# Reading a minibinder's interface with a metal-responsive regulator

The binder covers a patch of short helices and neighbouring loops on a bacterial heavy metal-responsive transcriptional regulator. This surface mixes small nonpolar residues, aromatic rings, polar side chains and arginines.

Target sequence: MKARAPITGARLLAGEVAKELGVGVQTLHFYEQQQLIPRPPRSESGYRLYPLEIIGRLRFIRKAQALGFSLDEIKEILGLVKQGTSPCGAVQKAMTQKLEEVDRRLEKLRGFRSELASLVAQAATLSVQKADARVCSIVEEAPPLADSSVTRPRLSRKNKPRGN

Starting binder, 75 residues: QSEVENMTSDMLFERLDYYLEKGDKEEALRLFREYVKVNPKESVIEYFEKNREDFEAVYDEEELAFLEKLIEELQ

Folding the sequences together gives this model.
Amino acid sequence: MKARAPITGARLLAGEVAKELGVGVQTLHFYEQQQLIPRPPRSESGYRLYPLEIIGRLRFIRKAQALGFSLDEIKEILGLVKQGTSPCGAVQKAMTQKLEEVDRRLEKLRGFRSELASLVAQAATLSVQKADARVCSIVEEAPPLADSSVTRPRLSRKNKPRGN
Amino acid sequence: QSEVENMTSDMLFERLDYYLEKGDKEEALRLFREYVKVNPKESVIEYFEKNREDFEAVYDEEELAFLEKLIEELQ
């Protein structure tokens, strides 16, 4: 079986890229639709052919999403890099804003930790008073929770926004 | 030996995507039917259902309905 020589640098099929990044192939299609990555050329058989350089770009996108950057923020940063200008000012500003957001999240977590510590202390007091309880009274006597940060869902899967 | 032999389910859907992008539903259907003649239908169904949310995110209503119809024909 004769494989054609690579034309210019190594090319990857979508399945190979997805496997390298631990994502589904349709995630790559979504990034293409959102213009986070350029539309790749296709083979004569219709398979997308990704240049090796896409791996670094995709890793950046995934890392930025994990840090809480929106797709629009990521696209703006990637657009500056494509223009060949130094995006340092814009990137620094975006990172500073994200750092402030992270600081706010840390304060919320600190508050939640304080509430949980209070409940643990209350549970110790209640356990001393009820030597043979089979029902955990900490839940029954706990005050209503005021902090809703625990209800924030996961980001590992895309929400169903259905943005085409 | 057919070109669709040893094609994985993800490769099938990559080629279907290509034909859908060109508006060539006739060729997409032809490829799909050739594929299922020599490859396990259950693998195709499992792949689509496992990744359904991702398909819903990528394809518009018309394209998704076309793909769903192909899957229904396997049943």

All structures and changes in binding here come from computation, not experiment. Each candidate makes one or two swaps in the working design, the best binder so far, and is compared with it.

## The two contact helices

The binder's Tyr47, on helix 3, hydrogen-bonds to target Gln26. What does Y47Q do?

Predicted binding is improved, and Gln47 enters the working design. The glutamine only grazes target Val25 and Gln26, but binder Asp10 now rests against target Gly15 and Val25, and binder Glu14 bonds to the backbone of target Arg48. Removing the ring may let helix 1 settle more closely.

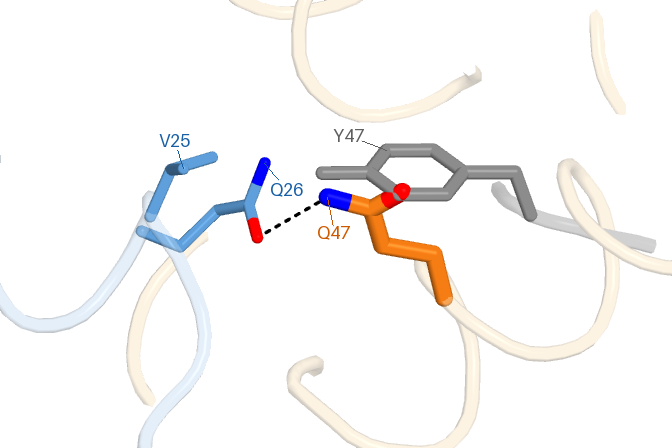
Y47Q beside target Val25 and Gln26, with the old side chain gray, the new one orange and target residues blue. Only one of the repeated predictions is pictured each time, with dashes for its possible hydrogen bonds; a bond that most other predictions lack is treated as absent in the text.

Binder Met11 lies against the target's Tyr47. Binder Glu14 touches target Ala14 and Tyr47, hydrogen-bonds to His29, and holds Arg48 by both a salt bridge and a backbone bond. How does M11D + E14D fare?

It is predicted to bind better, and both swaps are kept. Asp11 still meets the tyrosine, Asp14 retains the polar bonds, and binder Asp10 gains a hydrogen bond to the backbone of target Val25. Shorter side chains may draw the helix inward, though neither swap can be credited alone.

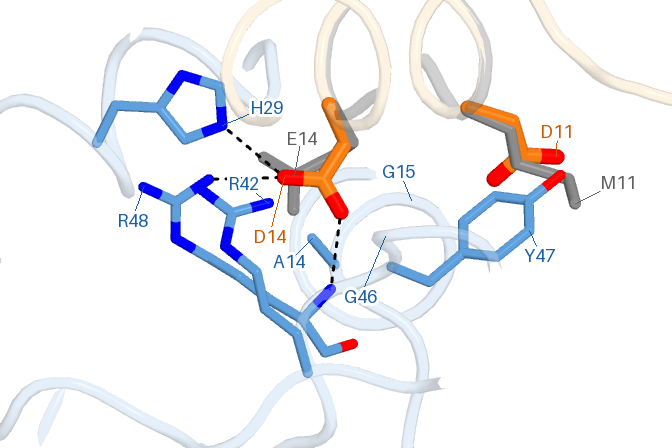
M11D + E14D near target His29, Tyr47 and Arg48, with the old binder laid onto the new pose.

Binder Asp11 touches target Tyr47, while binder Val58 sits on target His29 and Phe30 and bonds through its backbone to Gln33. What follows from D11I + V58E?

Predicted binding is greatly reduced, and no reliable bound arrangement emerges. Putting a charge against the target's rings may be costly, but the branched isoleucine could also be responsible.

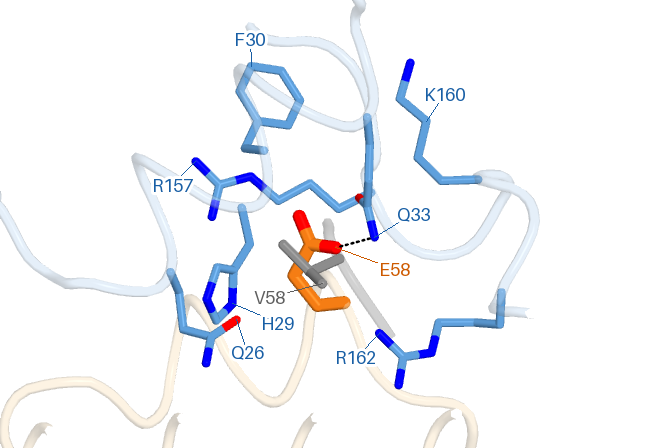
V58E near target His29, Phe30 and Gln33.

Binder Asp54 and Phe55 both contact target Gln26, and Asp54 hydrogen-bonds to target Thr27. What about D54E + F55I?

This candidate is predicted to bind better and becomes the working design. Glu54 gives up the threonine bond but reaches target Phe30, and Ile55 stays on Gln26. Binder Phe13 and Gln47 now also press against Gln26, while binder Ala57 gains a backbone bond to target Gln33. The helices appear to fit more snugly around Gln26.

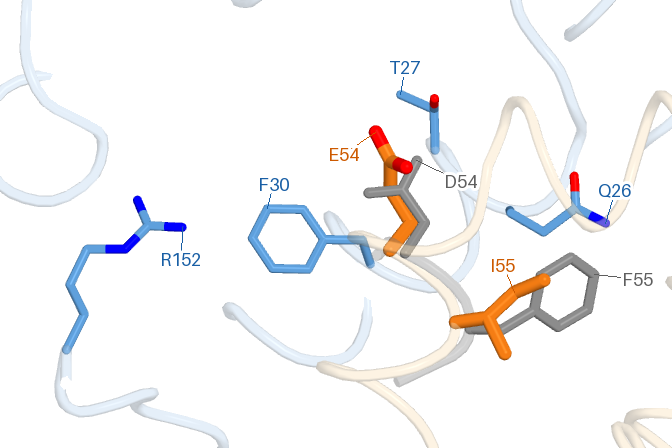
D54E + F55I beside target Gln26, Thr27 and Phe30.

Binder Asp10 touches target Gly15 and Val25 and bonds to the latter's backbone. Binder Gln47 now hydrogen-bonds to target Gln26. What happens with D10F + Q47Y?

Predicted binding is reduced, so both swaps are dropped. Phe10 spreads over target Ala14, Gly15, Ala18, Gly24 and Val25, and the binder's tyrosine bonds to Val25 and Gln26. However, binder Asp14 loses target Ala14 and His29 while gaining contacts with Val25 and Arg42. The added bulk may displace helix 1, outweighing the extra contact.

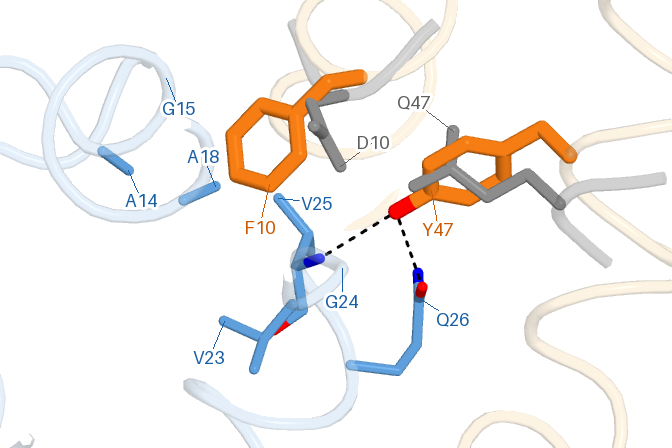
D10F + Q47Y near target Gly15, Ala18, Val25 and Gln26.

## Along helix 1 and the target's loop

Binder Arg15 hydrogen-bonds to the backbone of target Ser45 and leans on target Tyr47. How does R15K compare?

Predicted binding is essentially unchanged, and arginine stays. Lysine preserves both interactions, suggesting that arginine's broad tip is not needed.

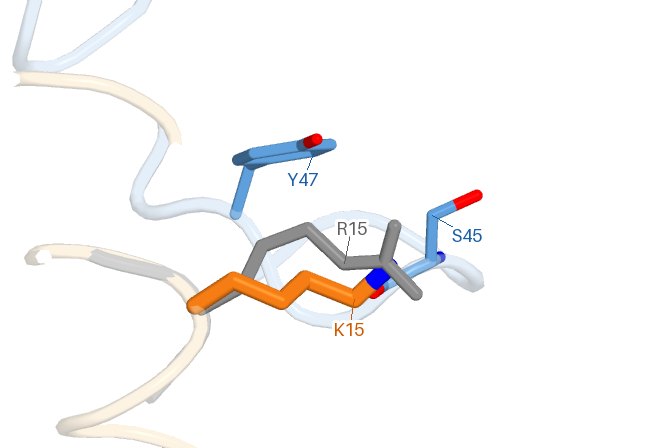
R15K beside target Ser45 and Tyr47.

Binder Glu21 forms salt bridges with target Arg39 and Arg42. What is the effect of E21D?

There is no clear change in predicted binding, and Glu21 remains. The shorter aspartate loses both bridges and only brushes Arg39. Charge pairs at the rim may be worth little because water competes for them.

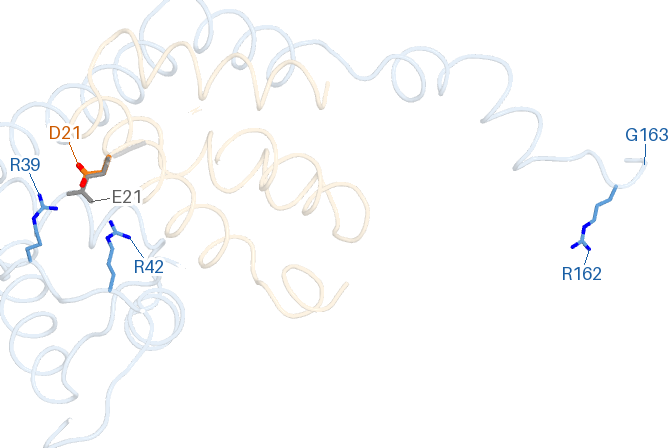
E21D near target Arg39 and Arg42.

Binder Asp10 bonds to the backbone of target Val25, and binder Phe13 rests on target Gln26. Where does D10V + F13Q lead?

The candidate is predicted to bind much worse and is discarded. Both new side chains make only glancing contact, and the binder shifts. Its Asp14 trades target His29 for Arg42, and its Gln47 loses the bond to Gln26. Valine cannot accept a side-chain hydrogen bond and glutamine lacks the ring's broad face, so either loss could unseat the helix.

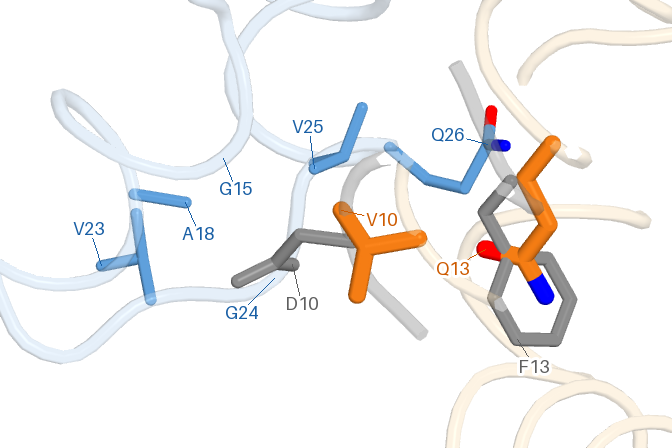
D10V + F13Q near target Gly15, Val25 and Gln26.

Binder Tyr19 just skims target Ser45. What does Y19L change?

Predicted binding stays about level, and the tyrosine is retained. Leucine makes no lasting target contact, while binder Arg15 settles against Ser45. This position seems too peripheral to matter much.

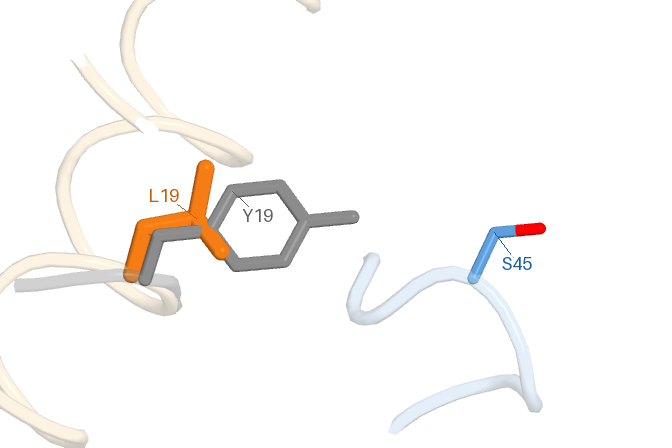
Y19L near target Ser45.

Binder Arg15 contacts target Ser45 and Tyr47, whereas binder Glu56 has no regular target partner. What comes of R15I + E56Q?

Again predicted binding is about the same, and neither swap is adopted. Ile15 forfeits the hydrogen bond but lies on target Gly46 and Tyr47, and Gln56 stays clear of the target. Simple contact with the tyrosine, which arginine, lysine and isoleucine all provide, may suffice.

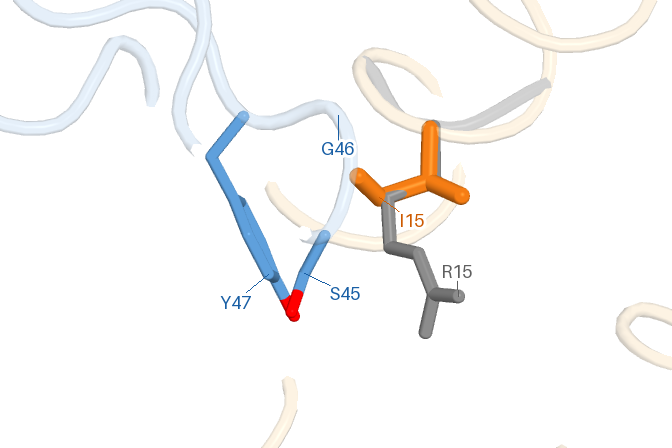
R15I beside target Ser45, Gly46 and Tyr47.

## Around target His29, Phe30 and Arg48

Binder Asp14 links target His29 and Arg48. Binder Ala57 touches target Phe30 and bonds through its backbone to Gln33. How does D14H + A57Q perform?

Predicted binding is sharply reduced, with no dependable docked structure, and the working design stands. Histidine removes the negative charge facing Arg48 and glutamine adds bulk near Phe30, either of which could explain the loss.

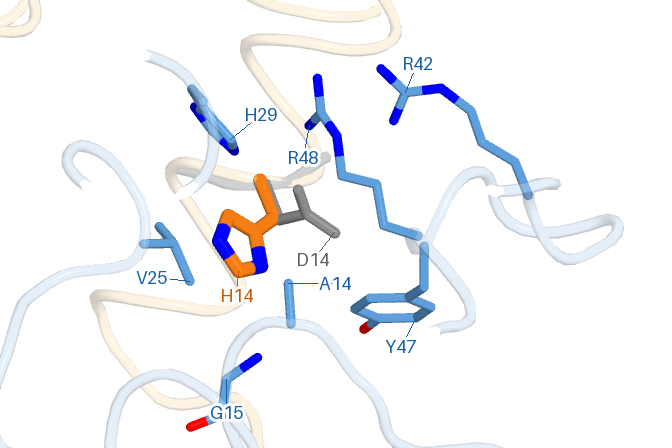
D14H near target His29 and Arg48, with the candidate laid onto the earlier design's pose.

Binder Asp11 touches target Tyr47. Binder Asp17 lies on target His29 and forms salt bridges with Arg42, Arg48 and Arg162. What happens when D11E + D17E lengthens both?

The pair is predicted to bind worse and is set aside. Glu11 keeps its contact, and Glu17 adds a hydrogen bond to His29 but loses Arg162. Binder Asp10 also leaves target Gly15. Since charge is conserved, the longer reach probably disturbs the fit.

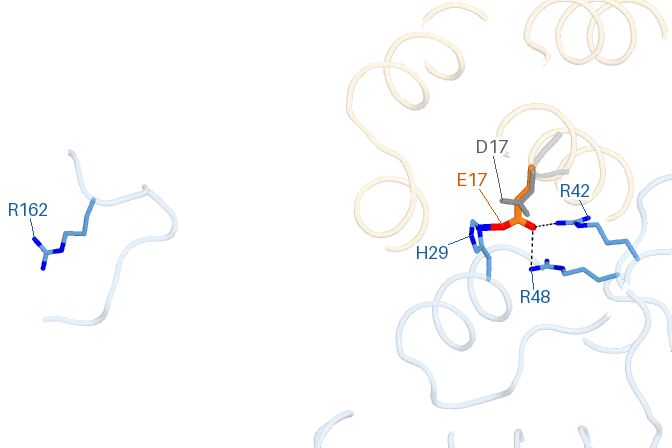
D17E among target His29, Arg42, Arg48 and Arg162.

Binder Glu53 makes no persistent target contact, and binder Glu54 touches target Gln26 and Phe30. What does E53S + E54D do?

It leaves predicted binding roughly unchanged, so both glutamates stay. Ser53 remains out of contact, while Asp54 keeps both partners and regains target Thr27. Either acid seems to suit position 54, hinting that F55I mattered more in the earlier pair.

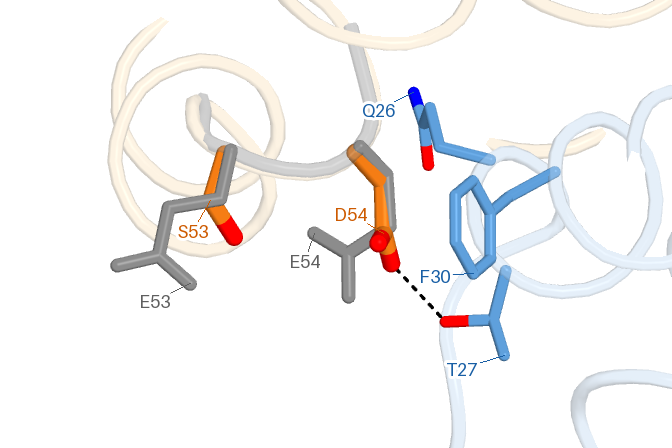
E53S + E54D near target Gln26, Thr27 and Phe30.

Binder Tyr18 covers target Arg42 and Gly46. How does Y18H fare?

Predicted binding is much the same, and Tyr18 is kept. Histidine covers the same residues, so a smaller flat ring appears adequate.

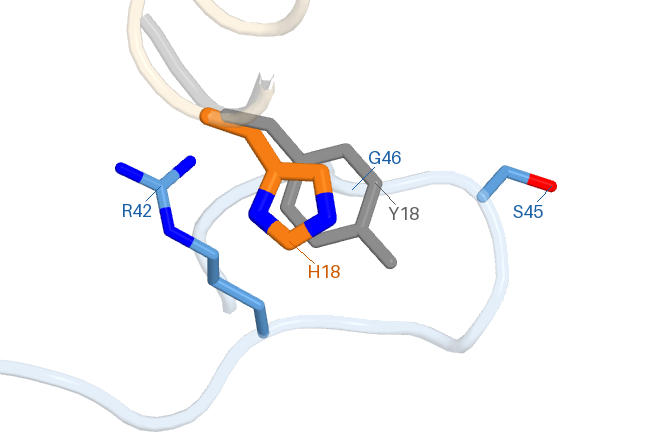
Y18H beside target Arg42 and Gly46.

Binder Asp14 and Asp17 both touch target His29 and pair with Arg48, and Asp17 also reaches Arg42 and Arg162. What results from D14E + D17Q?

Predicted binding is greatly reduced, no convincing complex forms, and the swaps are rejected. Earlier designs docked with Glu14, so neutralizing position 17 among the arginines is a plausible cause, although the longer residue at 14 may contribute.

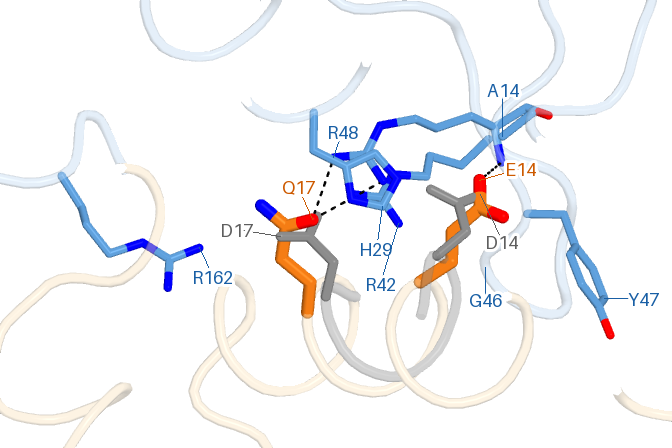
D14E + D17Q near target His29, Arg42 and Arg48.

Binder Asp14 forms a salt bridge with target Arg48, and binder Tyr18 lies over target Arg42 and Gly46. What about D14N + Y18F?

This candidate is predicted to bind far worse and is not kept. Phe18 preserves the ring's contacts. Asn14 still hydrogen-bonds to target His29 and Arg48 but cannot form the salt bridge, and binder Ala57 loses its bond to target Gln33. Since position 18 tolerated histidine, the missing charge is the likelier cause.

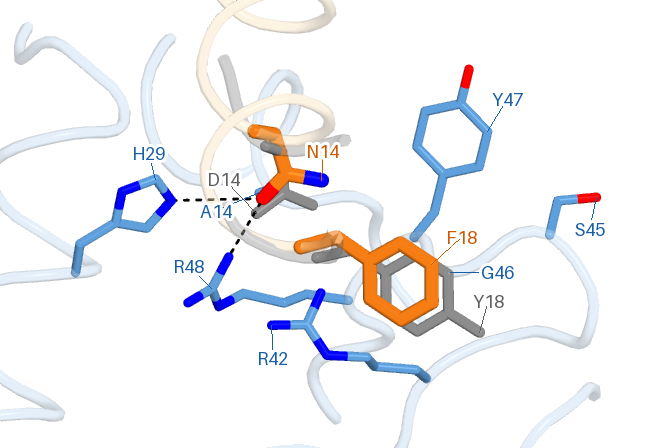
D14N + Y18F near target His29, Arg42, Gly46 and Arg48.

## Around target Val25 and Gln26

Binder Asp14 bonds to target His29 and Arg48, while binder Asn51 hydrogen-bonds to target Gln26. How does D14L + N51Y compare?

Predicted binding is heavily reduced, and the working design is unaltered. Leu14 touches target Ala14 and Val25 but makes no polar bonds, and Tyr51 bonds to the backbone of target Gly24. Binder Asp10 loses Gly15 and its bond to Val25, and binder Asp11 leaves target Tyr47. Nonpolar contact seems a poor substitute for the acid, though the bulky tyrosine may share the blame.

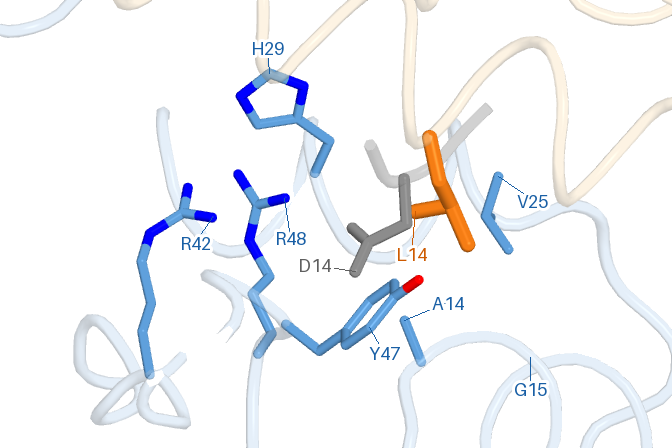
D14L near target Ala14, Val25, His29 and Arg48.

Binder Asp10 contacts target Gly15 and Val25, and binder Phe13 lies against target Gln26. What is the effect of D10Q + F13E?

The candidate is predicted to bind much worse and is left behind. Gln10 keeps the backbone bond to Val25 but loses Gly15, and Glu13 hydrogen-bonds to Gln26. Meanwhile, binder Gln47 loses its hold on Gln26, and binder Asn51 no longer lies against it. One new bond apparently cannot replace the close enclosure of that glutamine.

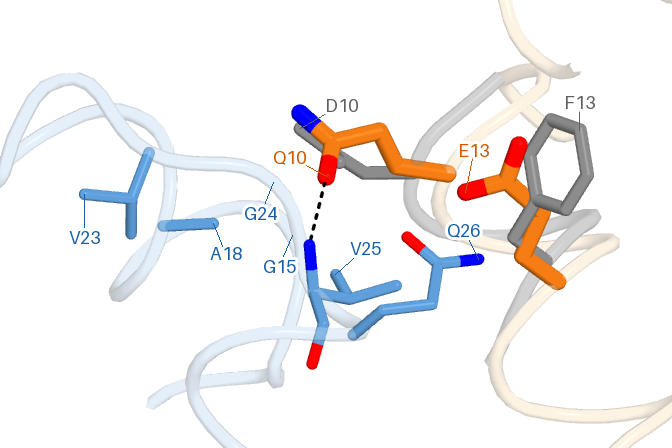
D10Q + F13E near target Gly15, Val25 and Gln26.

## What this target wants

The best design carries Y47Q + M11D + E14D + D54E + F55I and is predicted to bind far better than the start, with a confidently modelled interface.

Final sequence: QSEVENMTSDDLFDRLDYYLEKGDKEEALRLFREYVKVNPKESVIEQFEKNREEIEAVYDEEELAFLEKLIEELQ

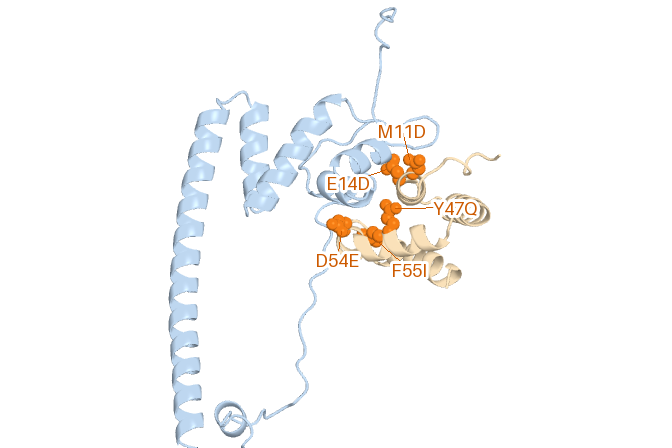
The final complex, with the target pale blue, the binder pale orange and side chains that differ from the start shown as orange spheres.

The predictions favor short acids along binder helix 1. Asp14 links target His29 and Arg48, Asp17 faces the arginine cluster, Asp10 accepts a backbone hydrogen bond from target Val25, and Asp11 fits against target Tyr47. Every candidate replacing one of these lost predicted binding, although each carried a second swap.

They also favor surrounding target Gln26 with a ring at binder position 13, amides at 47 and 51, an acid at 54 and isoleucine at 55. Compact, nonpolar binder residues at 57 and 58 appear to suit target Phe30.

The rim is more forgiving: binder positions 15, 18, 19, 21, 53 and 56 accept the substitutions tried. The predictions argue against neutralizing the central acids, making position 13 polar, or placing bulky rings at 10 and 47, where extra contact may come at the expense of a close fit.